# Side-chain changes in a minibinder against a bacterial MaoC-like domain-containing protein

## The starting design

The starting design was a 64-residue minibinder with three helices, modelled against a bacterial MaoC-like domain-containing protein.

Target sequence: MSEEALEKAYETMTSRIGEQTTQSEWFEVTQERINDFAEVTMDHQWIHIDVELAKAGPFGAPIAHGQLTLSIMGHLPKAADAANEAITLEGQKLSINYGFNKVRFPSPVPAGAKVRTTGTLKTVEIKGGMIEVMNELVMEVQGQEKPCCVAESLGRLVF

Starting binder: NDEETEEDRKEAEEMVEKMKKWMIKEKKKGLPKKYFEEAIDGVRTYYEDKYALELKELNKELFQ

Predicted complex (target, then binder):
């Protein structure tokens, strides 16, 4: 039964490779959020939290930690009427956060900027009796051409 | 393709020039060395390492 459910789920997921799996609302990255992240991660580098020095500094503003963008990109509120259809997989017992293949931070996020994440299903493989999916997550910054974060997110589905 | 485009290069060179002017100005004001090191690390997050190396060379000259 779980092997048949695995095979059916594999067929369903592979049929959707290339489809957008999620898109978030535009979300403001506030200085307050950046300050909170600095406290939680113990990363108090001045370029993120010393507002006056950062405004006078090389980036022209305080900037979010790259890790902050990675940490929130999969958790932003979903956009209404976006192509964010949940896939129902019969027999799925759980989903495991299996980490990332690759993470890049192509551009900084100034405090107060708005960001949005779009996810795309890129690969589906059977590994170790599970289904491994890779979703490419791209976080864009409103008004910038380059994304602020690109991550190859790996999940494993257990049946 | 991870190769640097011309637009990427121009943006990075502008940032490097802003950084150099900022470093020289702030050194005269007595800003401690570690602040420059942290800013240069910030450049490494978003730009190719060659640009950060350029700034590290200036930092060495300023604090020799």

The first two helices formed most of the interface. Binder Met15, Met19 and Trp22 gathered around the target loop carrying Pro58, while binder Trp22, Tyr35, Glu38 and Ala39 surrounded target Trp46. Farther along helix 2, Thr45 and Tyr46 rested against target Phe105. Near the binder's N-terminus, Asp2 formed a salt bridge with target Arg104, Asp8 and Glu11 paired with target Lys146, and Glu7 lay near the like-charged target Glu145.

All structures and binding outcomes here were computed, not measured in the laboratory. Each design was made from the parent sequence, meaning the best one up to that point, and all changes were in the binder.

## Design 1: p.Tyr46Trp

With p.Tyr46Trp, predicted binding was essentially unchanged, and the parent sequence stayed. The tyrosine had packed against target Ile63, Phe105, Ser107 and Pro108. The larger indole kept these neighbours and also reached target Phe59, without evident benefit.

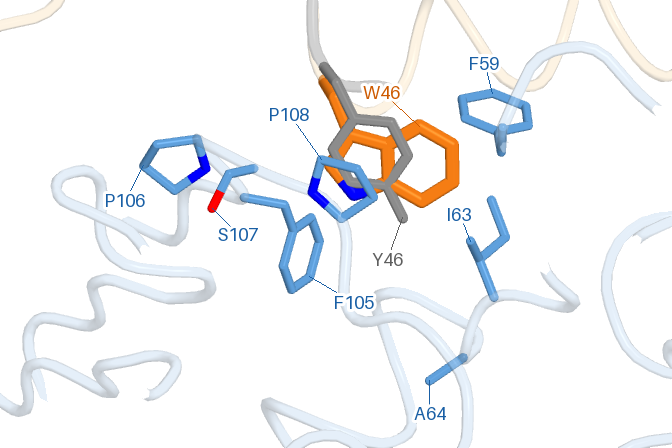
The p.Tyr46Trp change, with the old side chain gray, the new one orange, and target residues including Phe59, Ile63, Phe105 and Pro108 blue. These views use one predicted model apiece and draw its polar contacts as dashes; a bond that most other predictions lack is treated as absent in the text.

## Design 2: p.Lys18Ala, p.Glu38Asp and p.Thr45Ser

Together, p.Lys18Ala, p.Glu38Asp and p.Thr45Ser were predicted to diminish binding and were dropped. Binder Lys18 had grazed target Pro58, Thr45 had rested on target Phe105, and Glu38 had lain against target Gln45 and Trp46, hydrogen-bonding to the latter's backbone. Shorter side chains may have fallen short of these partners, but the binder could not be placed reliably enough to tell.

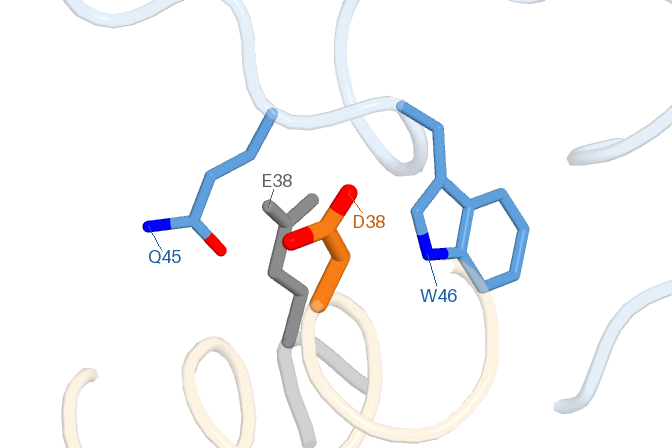
The p.Glu38Asp change beside target Gln45 and Trp46.

## Design 3: p.Met19Val, p.Trp22Tyr and p.Val43Gly

The calculation strongly disfavored p.Met19Val with p.Trp22Tyr and p.Val43Gly, and none was kept. Binder Met19 had touched target Pro58, Trp22 had spanned target Trp46, Gly57 and Pro58, and Val43 had just reached target Phe59. No dependable arrangement emerged. Lost nonpolar surface and a helix-weakening glycine were both plausible causes.

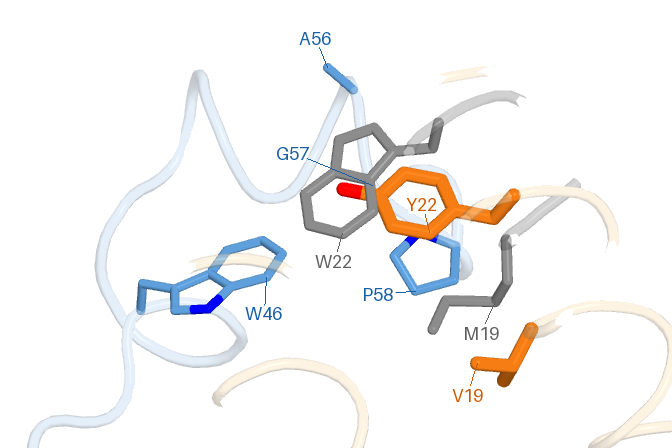
The p.Trp22Tyr and p.Met19Val changes with target Trp46, Ala56, Gly57 and Pro58.

## Design 4: p.Tyr46His

The single change p.Tyr46His was predicted to boost binding greatly, and it entered the parent sequence. Histidine gave up the tyrosine's packing against target Ile63 and Phe105 but stayed against Ser107 and Pro108, and it formed hydrogen bonds to the backbone of target Phe105 and Ser107.

Loops often leave backbone groups free, and an imidazole can both donate and accept hydrogen bonds. Since tryptophan had gained nothing, this site appeared to reward well-placed polar atoms more than ring size.

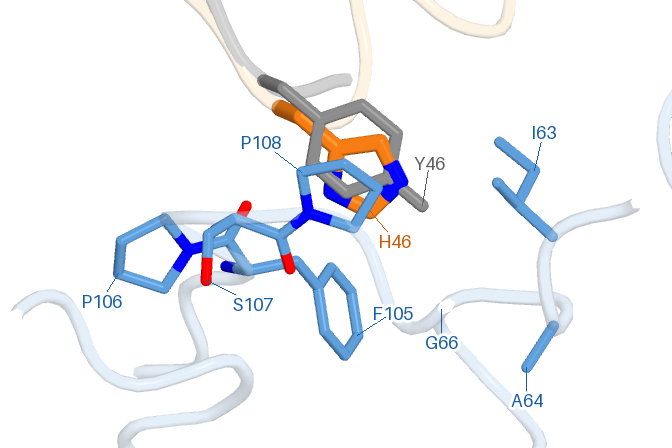
The p.Tyr46His change with target Ile63, Phe105, Pro106, Ser107 and Pro108.

## Design 5: p.Lys29Ala

Predicted binding stayed about level after p.Lys29Ala, which was not retained. Neither side chain at this helix 1 position held a lasting contact with the target. Elsewhere, binder Met19 picked up target Phe59, while binder Ala39 lost target Trp46.

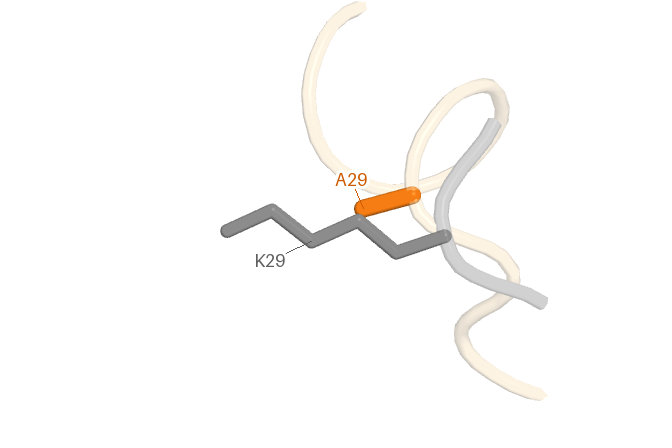
The p.Lys29Ala change, with no target residue near enough to draw.

## Design 6: p.Met15Trp and p.Asp41His

Pairing p.Met15Trp with p.Asp41His gave a far poorer predicted binder, which was discarded. Binder Met15 had fitted against target Pro58 and Phe59, whereas Asp41 had only brushed target Gln45. A rigid indole may not fit where flexible methionine did, although the new complex was too uncertain to assign blame to either change.

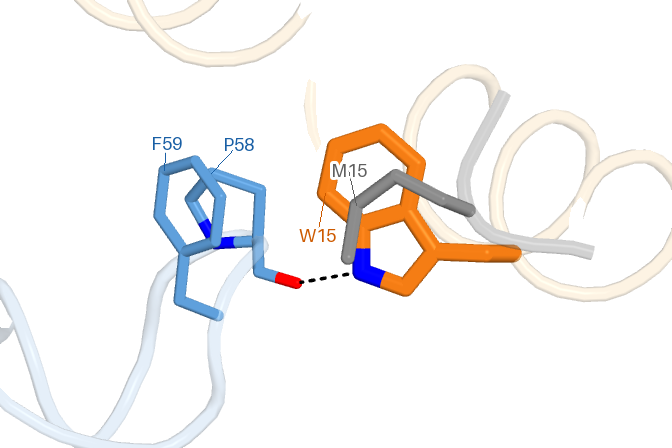
The p.Met15Trp change next to target Pro58 and Phe59.

## Design 7: p.Glu38Asp and p.Ala39Val

The helix 2 changes p.Glu38Asp and p.Ala39Val were predicted to destabilize the complex severely, so the parent sequence stood. Both original residues had contacted target Trp46, and the variant had no trustworthy placement. Aspartate at binder position 38 had now appeared in two disfavored designs. Being one methylene shorter than glutamate, it perhaps could not reach the backbone of target Trp46.

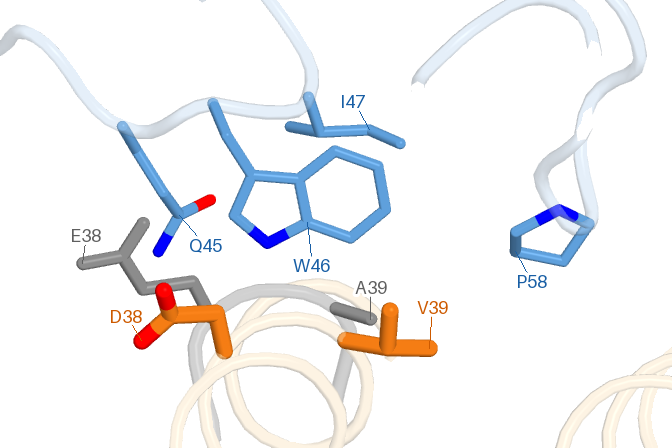
The p.Glu38Asp and p.Ala39Val changes with target Gln45, Trp46, Ile47 and Pro58.

## Design 8: p.Met19Thr and p.Ala39Val

Predicted binding improved with p.Met19Thr and p.Ala39Val, and both joined His46 in the parent sequence. Binder Thr19 preserved the methionine's contact with target Pro58. Where Ala39 had met only target Trp46, valine also reached Ile47, Pro58 and Phe59.

Fuller packing of this hydrophobic patch was a likely explanation, though neither change was tested alone. The result also suggested that valine had not by itself caused the decline in design 7.

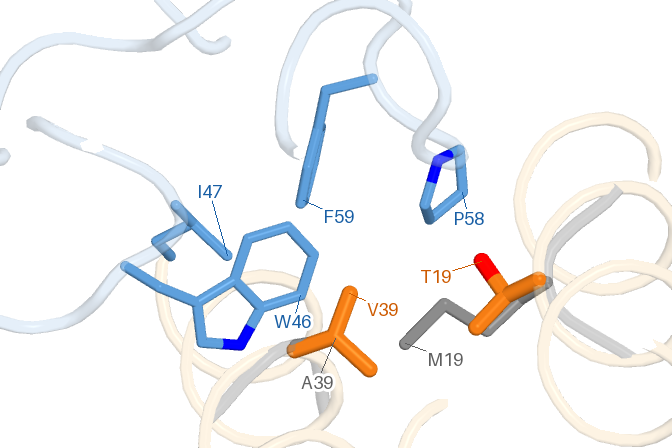
The p.Ala39Val and p.Met19Thr changes among target Trp46, Ile47, Pro58 and Phe59.

## Design 9: p.Lys29Ala and p.Lys60Glu

Combining p.Lys29Ala and p.Lys60Glu reduced predicted binding, and the pair was set aside. Neither position, in helices 1 and 3 respectively, engaged the target before or after. Binder Val39 lost touch with target Ile47, but the contacts did not reveal how these changes acted.

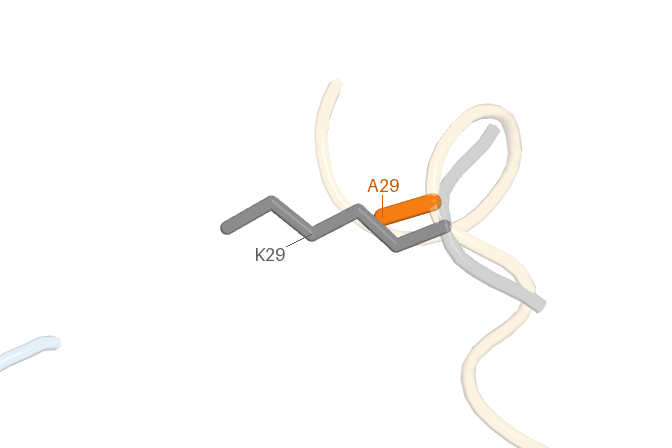
The site of p.Lys29Ala, with no target residue in drawing range.

## Design 10: p.Asp8Glu, p.Glu17Ala and p.Lys56Asp

The calculation was largely indifferent to p.Asp8Glu, p.Glu17Ala and p.Lys56Asp, leaving the parent sequence intact. Binder position 8 traded its salt bridge with target Lys146 for simple packing, while positions 17 and 56 stayed off the interface. A hydrogen bond that binder Asp41 made to target Gln45 in the parent sequence also disappeared.

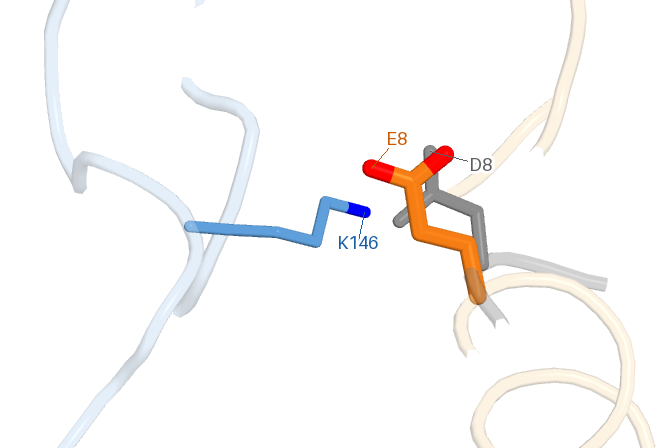
The p.Asp8Glu change beside target Lys146.

## Design 11: p.Glu61Lys

The charge reversal p.Glu61Lys made no appreciable difference to predicted binding and was not adopted. This helix 3 position had no stable target partner with either charge. The bond from binder Asp41 to target Gln45 again vanished, suggesting that it contributed little.

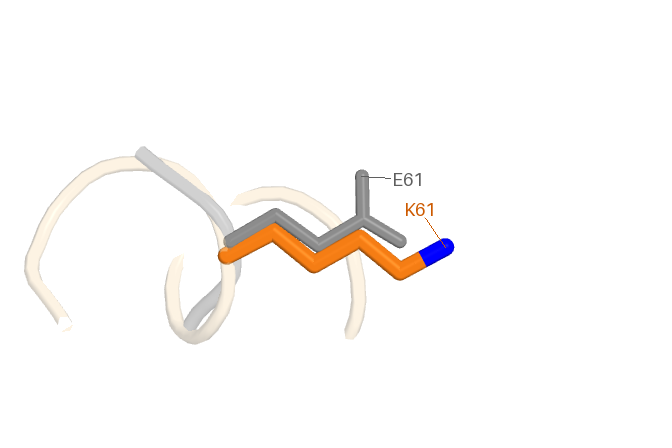
The p.Glu61Lys change, with no target residue close enough to show.

## Design 12: p.Lys29Ala

On the newer parent sequence, p.Lys29Ala again left predicted binding about the same and was not kept. The position still lay outside the interface. Binder Glu11 lost its salt bridge to target Lys146, and Asp41 its bond to target Gln45, at no apparent cost.

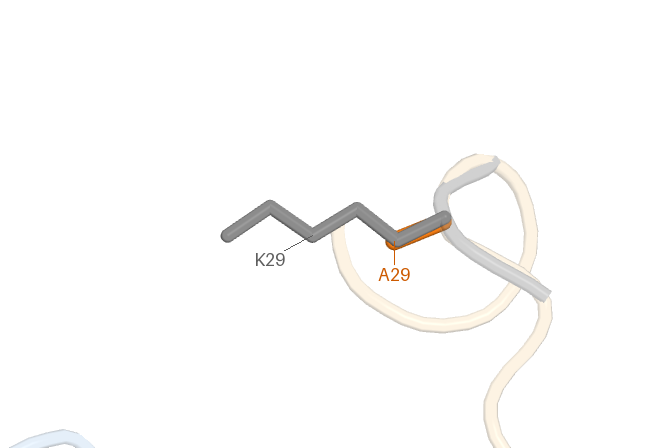
The p.Lys29Ala change, too distant for any target residue to be drawn.

## Design 13: p.Asp8Glu and p.Lys56Asp

A design carrying p.Asp8Glu and p.Lys56Asp was a comparable predicted binder and did not replace the parent sequence. As in design 10, binder Glu8 lay against target Lys146 without the former salt bridge, position 56 made no lasting contact, and Asp41 released target Gln45. The ion pair at position 8 therefore seemed dispensable.

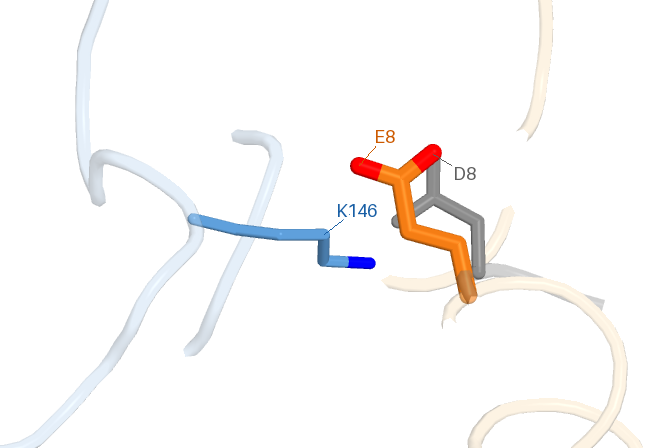
Target Lys146 alongside the p.Asp8Glu change.

## Design 14: p.Asp8Asn, p.Glu11Ser and p.Asp41Glu

The set p.Asp8Asn, p.Glu11Ser and p.Asp41Glu was disfavored by the calculation and dropped. Neutral Asn8 merely lay against target Lys146, and Ser11 no longer held it. Binder Glu41 only skimmed target Gln45 in place of the earlier hydrogen bond, and Val39 lost target Ile47. Losing either salt bridge had been tolerated, so leaving the lysine with neither may have been the problem.

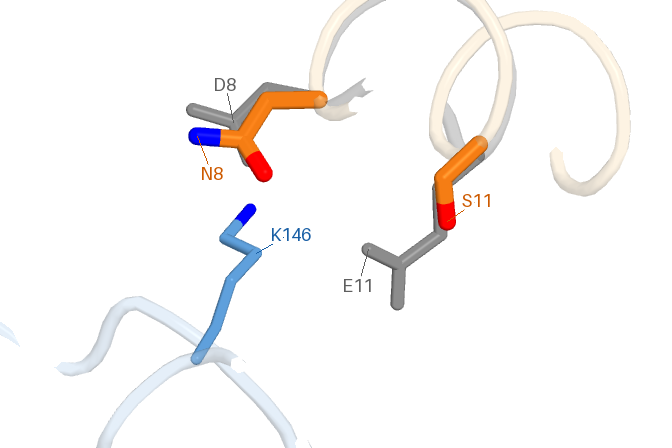
The p.Asp8Asn and p.Glu11Ser changes with target Lys146.

## Design 15: p.Asp2Ala and p.Gly42Arg

Predicted binding fell sharply with p.Asp2Ala and p.Gly42Arg, and neither was carried forward. Binder Asp2 no longer had a regular target partner, and alanine found none. Gly42 in helix 2 had lightly touched target Ile47 and Phe59. Arginine packed against both and against Ile63, and hydrogen-bonded to target Gln45.

Meanwhile, binder Val39 lost target Ile47 and Asp41 lost its bond to Gln45. The arginine may have wedged apart closely fitting surfaces, a reminder that added contacts need not mean a better fit.

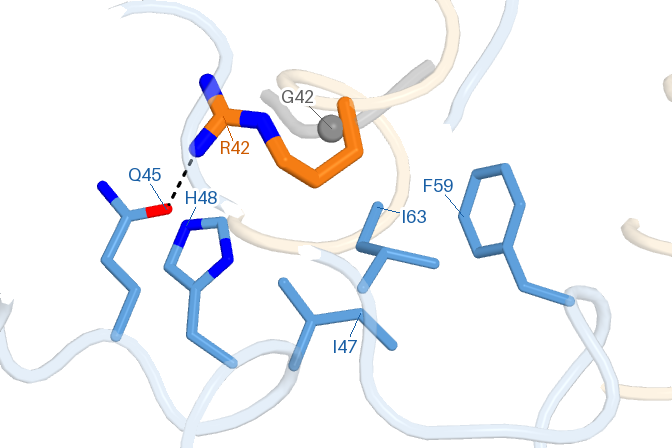
The p.Gly42Arg change among target Gln45, Ile47, His48, Phe59 and Ile63.

## Design 16: p.Glu7Tyr and p.Trp22Val

Introducing p.Glu7Tyr and p.Trp22Val was predicted to destabilize the complex greatly, and the parent sequence remained. The variant's position on the target was unresolved. Any relief of repulsion between binder Glu7 and target Glu145 was probably outweighed by losing the broad indole that had covered target Trp46, Gly57 and Pro58.

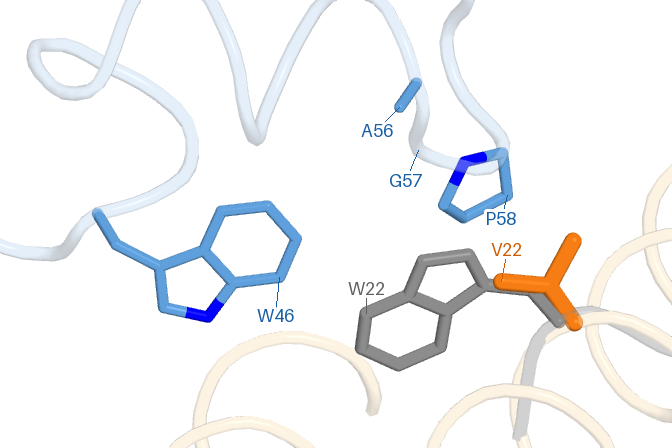
The p.Trp22Val change laid onto the earlier design's pose, with target Trp46, Ala56, Gly57 and Pro58.

## Design 17: p.Glu26Ala, p.Lys56Asp and p.Leu58Phe

The changes p.Glu26Ala, p.Lys56Asp and p.Leu58Phe produced a better predicted binder, and all were kept. Position 26 in helix 1 and positions 56 and 58 in helix 3 had no persistent target contact before or after. Binder Asp8 lost its salt bridge to target Lys146, and Asp41 its bond to target Gln45. The contacts did not explain the gain.

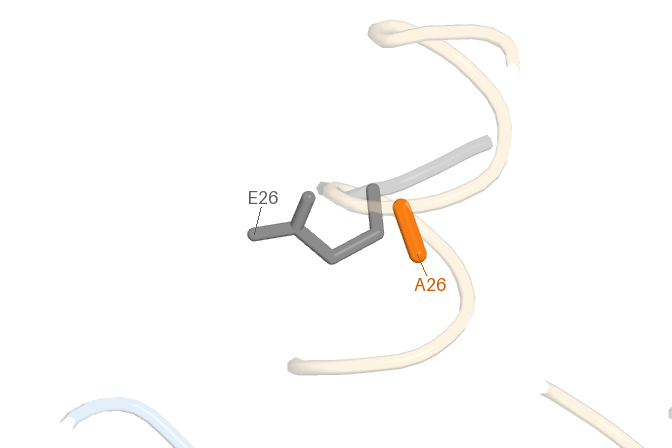
The p.Glu26Ala change, with no target residue near enough to appear.

## The final design

Design 17 was the best overall and a far better predicted binder than the start, with a confidently modelled interface. It carried p.Met19Thr, p.Glu26Ala, p.Ala39Val, p.Tyr46His, p.Lys56Asp and p.Leu58Phe.

Final binder: NDEETEEDRKEAEEMVEKTKKWMIKAKKKGLPKKYFEEVIDGVRTHYEDKYALELDEFNKELFQ

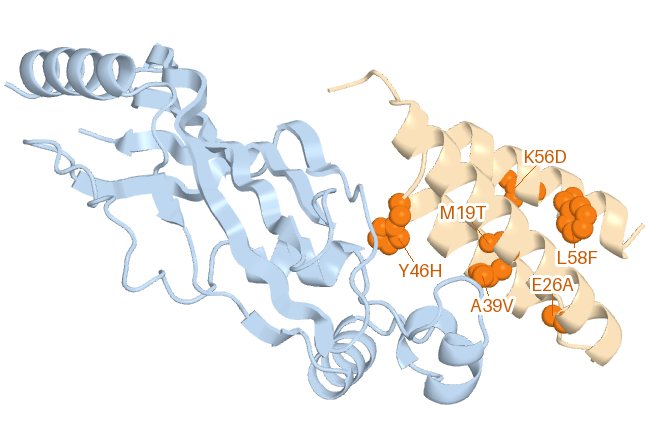
The whole final complex, with the target pale blue, the binder pale orange, and side chains that differ from the start as orange spheres.

## What this target wants from a binder

The clearest predicted preference was for histidine at binder position 46, where it hydrogen-bonded to the backbone of target Phe105 and Ser107. Around target Trp46, Ile47, Pro58 and Phe59, the predictions favored close, largely nonpolar packing: flexible Met15, a broad aromatic ring at 22, and compact Val39 accompanied by Thr19. Binder Glu38 supplied the reach to bond with the backbone of target Trp46, and Tyr35, never varied, packed against target Trp46 and Leu53. At least one acidic partner for target Lys146, at binder position 8 or 11, also appeared useful.

The calculation disfavored designs that shrank binder Trp22 or Glu38, put bulky residues at 15 or 42, or neutralized both 8 and 11. Each of these changes came with others, so they are best treated as likely hazards whose separate effects remain unknown.